Interviewer: The target is the FAD assembly factor SdhE from Palleronia, possibly just one domain of it: MSVDDTTLRRLKMRSMRRGMREMDLILSAWAETRLATLSPEEVATYEAFLNENDQDLYRWISGQEPAPPVYAGLVTDIAAVTKERAESAKSDII

The starting nanobody, numbered sequentially along its chain, is: EVQLVESGGGVVQPGGSLRLSCVASRIGSSIIYGAWYRQTPGNQRDWLATIDFLGETEYADSVKGRFTVSRDNAKNTVYLQMNSLRPEDTALYYCRDLFFRYWGQGTLVTVSS

A model of the two together, with the target as the first chain:
């Protein structure tokens, strides 16, 4: 039914340990709110996604090229969380 | 660390145009969620425009129709094209990445006769 705590911790660690700083920050922000909500099937998709090349991940998430269909929903959700974070930053003006 | 670098500010006459540029200082870095702000003395920084990594834009009512934000992903650069400039547009203009929360140092735009 739900994904166990050991699996969530492992995936959270992998989300934070990318070879590309932009990917560290994007995936950490997404995982903070979304990782624990994933079904087991969605976790398997995310695990496969994390095995892809970081530059490919970045190109897909940033819209520089289309994601493979298997990741389309995931990429859309990551982009939505990225947008939500950016919208909240507009209001924290000094 | 990564910083944003604005350029293109200067002195221009009313009705004139300027294009501001913003790049991330580290090679390989990207501006994920570009935004432009401006500030006059004694006031907070006012949001002007946003361009997300999908190319979607949003503008404050005060600049809509006169300012255009754009990006060139090949150059990792975000631009602000400012047309029909008015003396009221005189300000220090800042670039920001809304996702990473970075600020630039600012570039001064002066609109005067």

Designer: Every structure and every verdict on binding here comes from computation, not from experimental measurement.

Interviewer: The first trial changes the binder's arginine 26 to lysine, tyrosine 33 to phenylalanine and arginine 96 to isoleucine. What happens?

Designer: Binding is predicted to stay about the same, so the start remains the running best. In CDR1, Lys26 leaves the target's like-charged Arg21, and Phe33 adds Glu87 to its target neighbors Lys83 and Ala86. In CDR3, Ile96 trades a salt bridge with the target's Asp92 and a hydrogen bond to Ala89 for contact with Ile93. Gains and losses may cancel.

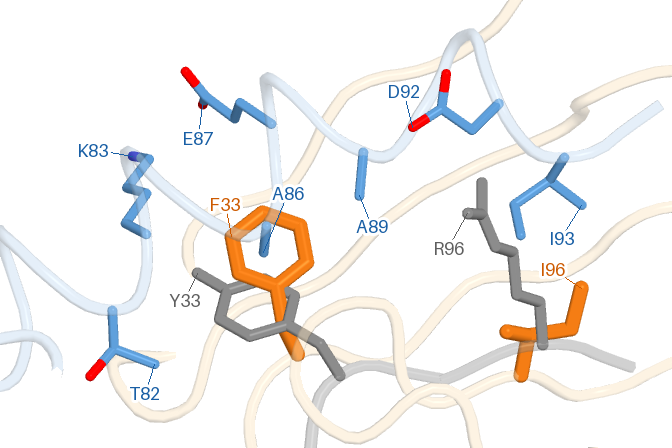
Tyrosine 33 to phenylalanine and arginine 96 to isoleucine near the target's Lys83, Asp92 and Ile93, with old side chains gray, new ones orange and target residues blue. Here and below, any dashes link polar atoms that lie close in one sampled model; some don't hold up in repeat predictions, and the text doesn't count them.

Interviewer: What about leucine 98 to isoleucine with tyrosine 102 to lysine, both in CDR3?

Designer: The pair is expected to hurt. Leu98 rests against the target's Ala86, Ala89 and Lys90, and Tyr102 hydrogen-bonds to its Arg21. The variant has no reliable placement, so I can only suggest that isoleucine's branching fits poorly or that lysine repels Arg21.

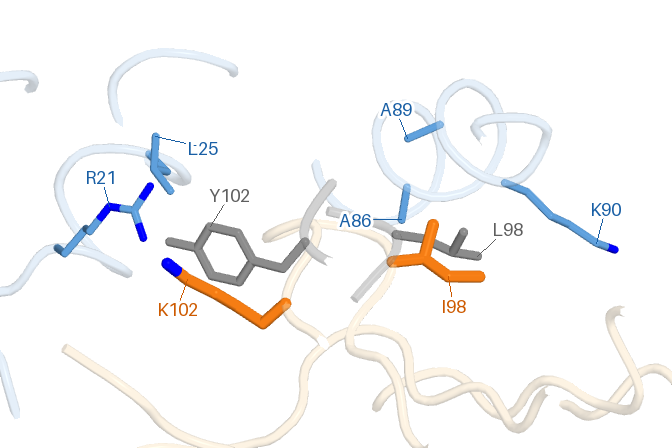
Leucine 98 to isoleucine and tyrosine 102 to lysine near the target's Arg21, Ala86, Ala89 and Lys90.

Interviewer: Next come serine 29 to asparagine, leucine 98 to tyrosine and phenylalanine 99 to tyrosine.

Designer: These are predicted to destabilize the complex, and the new contacts are uncertain. Originally, Ser29 in CDR1 hydrogen-bonds to the target's Glu22, while Phe99 in CDR3 lies against its Leu25, Ile26, Thr82 and Arg85. A hydroxyl may be awkward in that largely nonpolar spot, though any of the replacements could be responsible.

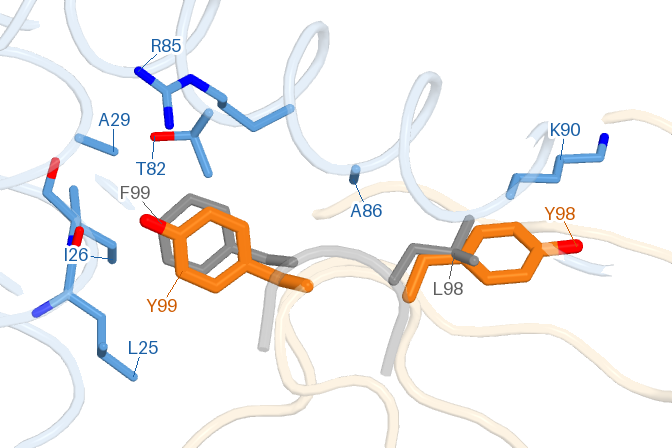
Leucine 98 and phenylalanine 99 to tyrosine near the target's Leu25, Ile26, Thr82 and Ala86.

Interviewer: And leucine 98 to aspartate with arginine 101 to aspartate?

Designer: They are predicted to diminish binding, with no dependable pose. Arg101 in CDR3 forms a salt bridge with the target's Asp92 and hydrogen-bonds to its Ser88 and the Arg85 backbone. Aspartate could turn that attraction into repulsion, while at 98 it puts a charge where leucine covers alanines.

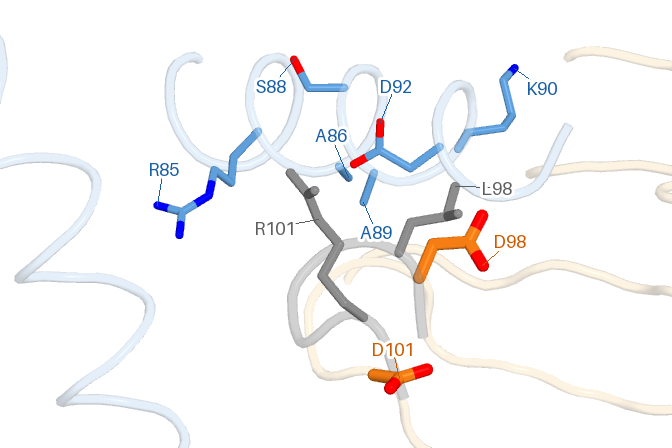
Leucine 98 and arginine 101 to aspartate near the target's Arg85, Ala89 and Asp92.

Interviewer: Suppose we change phenylalanine 99 to tyrosine and phenylalanine 100 to tyrosine.

Designer: That is expected to hurt, and the binder's position becomes unclear. Both original rings touch the target's Leu25, and Phe100 also meets its Glu22. Only hydroxyls are added, so crowding or the cost of burying polar groups is a plausible cause.

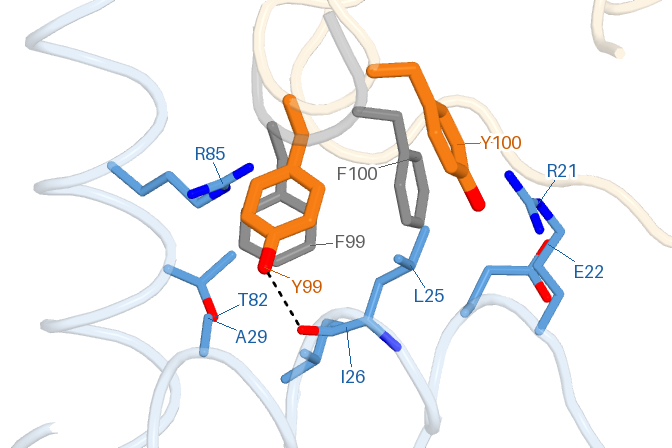
Phenylalanines 99 and 100 to tyrosine near the target's Glu22, Leu25 and Ile26.

Interviewer: How about leucine 98 to valine and phenylalanine 100 to threonine?

Designer: The complex is predicted to be destabilized, with no convincing arrangement to inspect. Both side chains shrink, so they may fall short of the target's Ala86 and Ala89 on one side and Leu25 on the other.

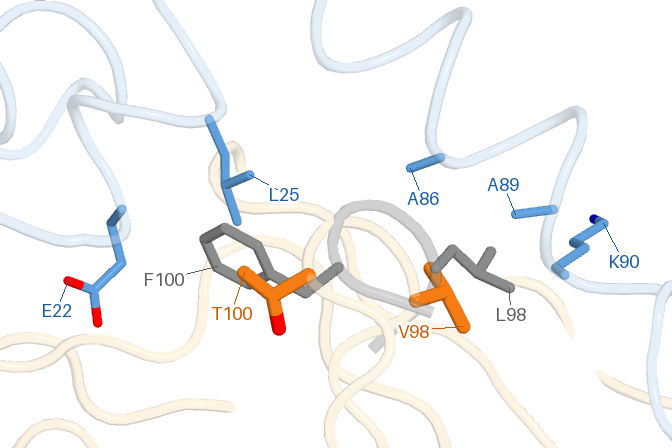
Leucine 98 to valine and phenylalanine 100 to threonine near the target's Leu25, Ala86 and Ala89.

Interviewer: Now take leucine 98 to arginine with phenylalanine 99 to tyrosine.

Designer: This is predicted to diminish binding, so the start is still the running best. The docking is too uncertain to read. Arginine would bring positive charge beside the target's Lys90, and tyrosine would again add a hydroxyl near its Leu25 and Ile26.

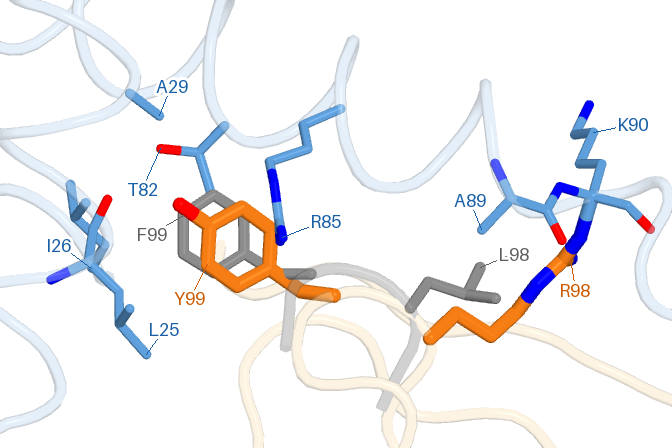
Leucine 98 to arginine and phenylalanine 99 to tyrosine near the target's Leu25, Ile26 and Lys90.

Interviewer: What do serine 29 to tyrosine and phenylalanine 99 to leucine do?

Designer: They are predicted to boost binding greatly, and both enter the running best. Tyr29 lies against the target's Glu22 in place of serine's hydrogen bond. Leu99 loses the target's Leu25 but keeps Ile26, Thr82 and Arg85, including the backbone hydrogen bond, and the binder's Phe100 now reaches Ile26. The broader surface of Tyr29 may contribute, but the replacements' effects cannot be separated.

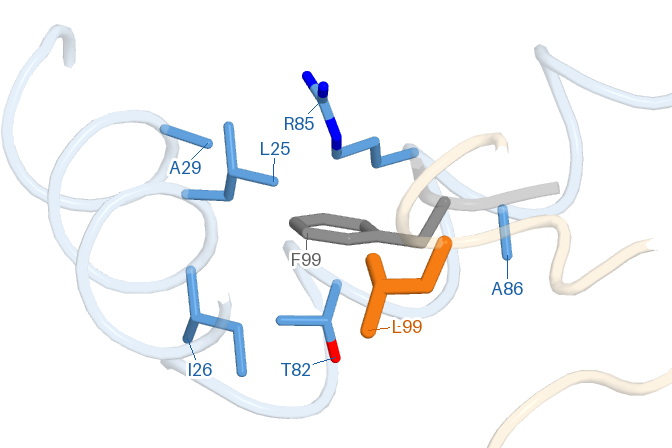
Phenylalanine 99 to leucine near the target's Leu25, Ile26, Thr82 and Arg85.

Interviewer: On that design, what about serine 30 to valine and aspartate 52 to glutamate?

Designer: These are expected to help, and both are carried forward. Val30 in CDR1 retains a backbone hydrogen bond to the target's Tyr58 and adds packing against Tyr58 and Gln64. In CDR2, Asp52 has no lasting contact, whereas Glu52 forms a salt bridge with the target's Lys83, presumably thanks to its longer reach.

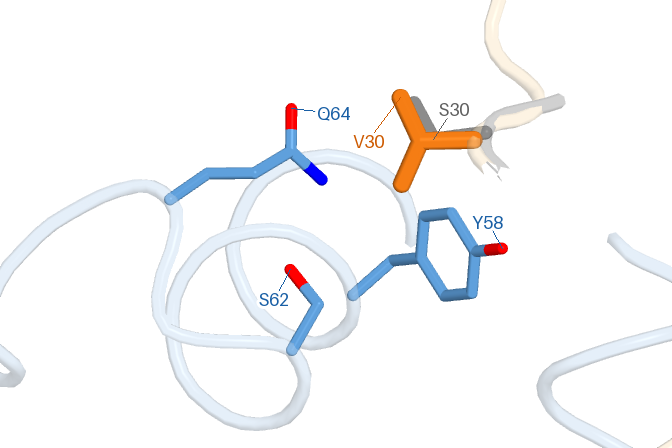
Serine 30 to valine near the target's Tyr58, Ser62 and Gln64.

Interviewer: Then leucine 98 to phenylalanine and tyrosine 102 to phenylalanine?

Designer: They are predicted to destabilize the complex severely, leaving no trustworthy pose. In the running best, Tyr102 hydrogen-bonds to the target's Glu22, and phenylalanine lacks its hydroxyl. A rigid ring at 98 may also sit badly against the target's Ala86 and Ala89.

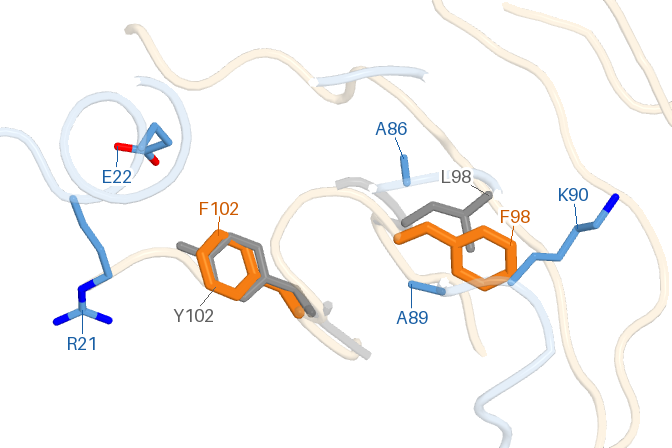
Leucine 98 and tyrosine 102 to phenylalanine near the target's Glu22, Ala86 and Ala89.

Interviewer: Consider tyrosine 29 to isoleucine, leucine 99 to isoleucine and arginine 101 to threonine.

Designer: That set is expected to hurt a great deal. Ile29 still touches the target's Glu22, but Ile99 keeps only Thr82, losing Ile26 and Arg85. Thr101 gives up all of arginine's contacts, including the salt bridge to the target's Asp92. The binder's Phe100 also loses Ile26 and Tyr58, so CDR3 appears to loosen broadly.

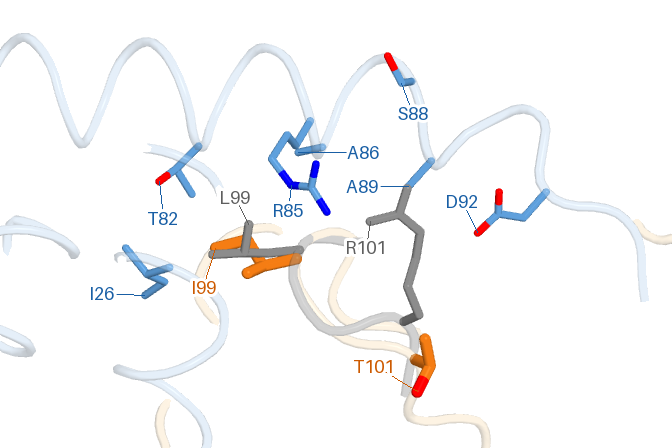
Leucine 99 to isoleucine and arginine 101 to threonine near the target's Ile26, Thr82, Arg85 and Asp92.

Interviewer: And tyrosine 29 to glutamate, leucine 99 to histidine and tyrosine 102 to asparagine?

Designer: Binding is predicted to diminish sharply, and the binder cannot be placed with confidence. Glu29 would face the target's like-charged Glu22, His99 would bring polarity to its Ile26, and Asn102 may be too short to reach Glu22.

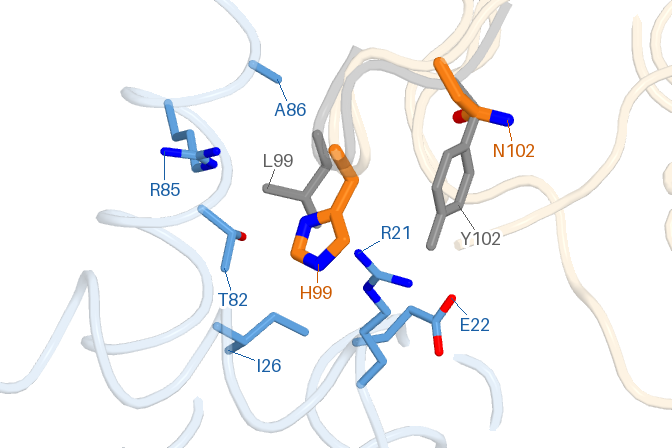
Leucine 99 to histidine and tyrosine 102 to asparagine, laid onto the earlier design's pose, near the target's Glu22, Ile26 and Thr82.

Interviewer: What of isoleucine 32 to methionine, threonine 57 to lysine and leucine 99 to phenylalanine?

Designer: Together they are predicted to stabilize the complex, and all join the running best. Met32 in CDR1 keeps the target's Tyr58 and Ser62 and extends to Thr82. The restored Phe99 regains the target's Leu25 and adds Ala29, though the backbone bond to Arg85 goes. The binder's Tyr33 gains hydrogen bonds to Thr82 and the Lys83 backbone, while its Arg101 loses Arg85 and Ser88. Position 57 in CDR2 makes no steady contact either way, so fuller packing is the likelier explanation.

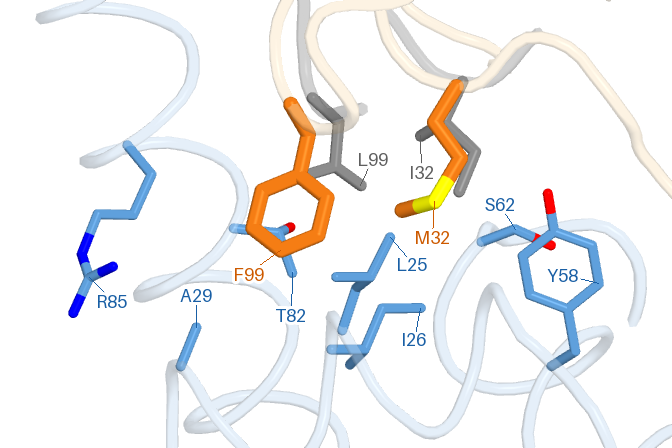
Leucine 99 to phenylalanine and isoleucine 32 to methionine near the target's Leu25, Ala29, Tyr58 and Thr82.

Interviewer: From there, how do leucine 98 to methionine and phenylalanine 99 to tyrosine fare?

Designer: They are expected to hurt. Met98 keeps leucine's partners, and Tyr99 gains a hydrogen bond to the target's Leu25 backbone but loses its Ala29. The binder's Met32 and Tyr33 lose interactions with Thr82, and its framework Tyr37 loses a bond to the Lys90 backbone. The new bond apparently does not repay these losses.

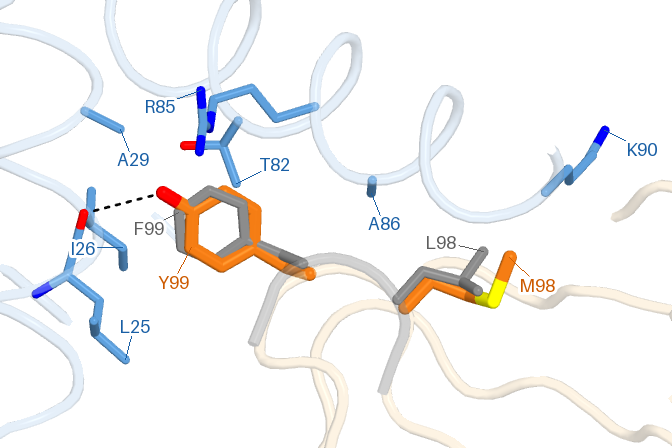
Leucine 98 to methionine and phenylalanine 99 to tyrosine near the target's Leu25, Ala29, Thr82 and Lys90.

Interviewer: What about tyrosine 29 to tryptophan with leucine 98 to lysine?

Designer: This is predicted to diminish binding greatly. Trp29 spreads beyond the target's Glu22 to Met20 and Tyr58, but Lys98 only grazes Ala86 and leaves Ala89 and Lys90, perhaps repelled by the latter. The binder's Met32, Tyr33 and Tyr37 lose the same interactions as in the previous trial. Tryptophan's own effect remains unknown.

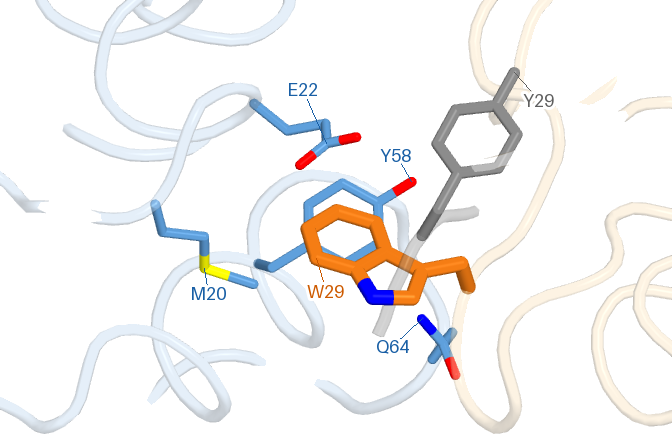
Tyrosine 29 to tryptophan, with the old binder laid onto the new pose, near the target's Met20, Glu22 and Tyr58.

Interviewer: And phenylalanine 53 to serine, phenylalanine 99 to methionine and tyrosine 102 to asparagine?

Designer: They are predicted to destabilize the complex. Ser53 in CDR2 exchanges ring contact with the target's Gly63 and Gln64 for a hydrogen bond to its Ser62 backbone. Met99 recovers the Arg85 backbone bond but loses Leu25 and Ala29, and Asn102 lets go of Glu22. Removing these rings probably costs more than the new bonds return.

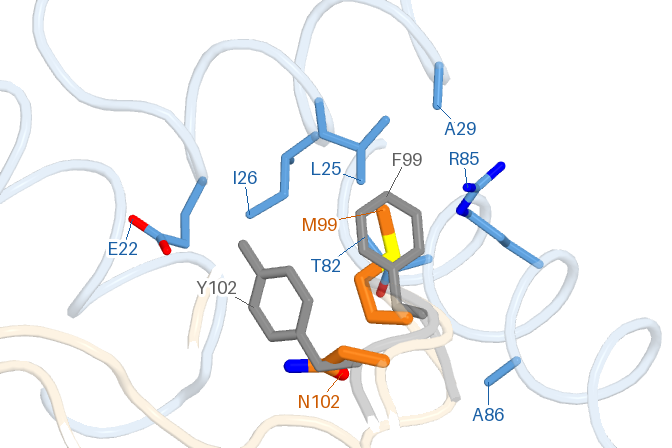
Phenylalanine 99 to methionine and tyrosine 102 to asparagine near the target's Glu22, Leu25, Ala29 and Arg85.

Interviewer: Which design is best overall?

Designer: The one carrying Tyr29, Val30, Met32, Glu52 and Lys57, with Phe99 restored. It has a confidently modelled interface and is predicted to bind far better than the start: EVQLVESGGGVVQPGGSLRLSCVASRIGYVIMYGAWYRQTPGNQRDWLATIEFLGEKEYADSVKGRFTVSRDNAKNTVYLQMNSLRPEDTALYYCRDLFFRYWGQGTLVTVSS

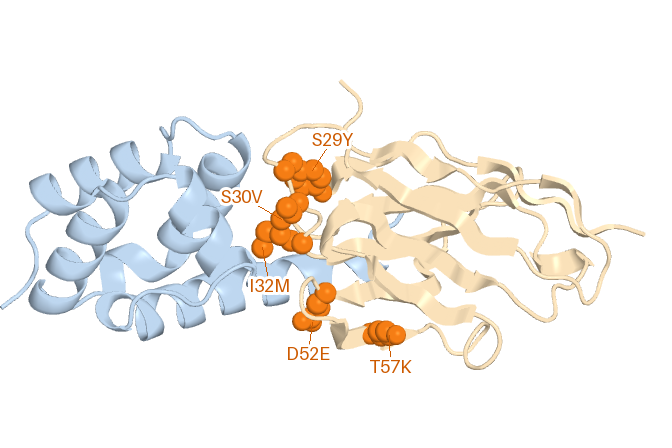
The whole final complex, with the target pale blue, the binder pale orange and side chains that differ from the start as orange spheres.

Interviewer: So what does this target want from a binder?

Designer: The predictions favor a nonpolar CDR3 core, with Leu98 against the target's Ala86, Ala89 and Lys90, and Phe99 and Phe100 over its Leu25 and Ile26. Leucine also serves at 99. Around that core they favor Tyr29 against the target's Glu22, Val30 and Met32 against its Tyr58, and Tyr33 by its Thr82. Polar partners complete the interface: the binder's Glu52 and Glu56 for Lys83, Glu58 for Lys90, Arg96 and Arg101 for Asp92, and Tyr102 for Glu22.

Every variant that replaces Leu98, Phe100, Arg101 or Tyr102, or puts tyrosine at 99, is predicted to bind less well. Those replacements always come with others, so individual blame is uncertain, but the predictions favor keeping charges and hydroxyls out of the core and preserving the polar partners at its edge.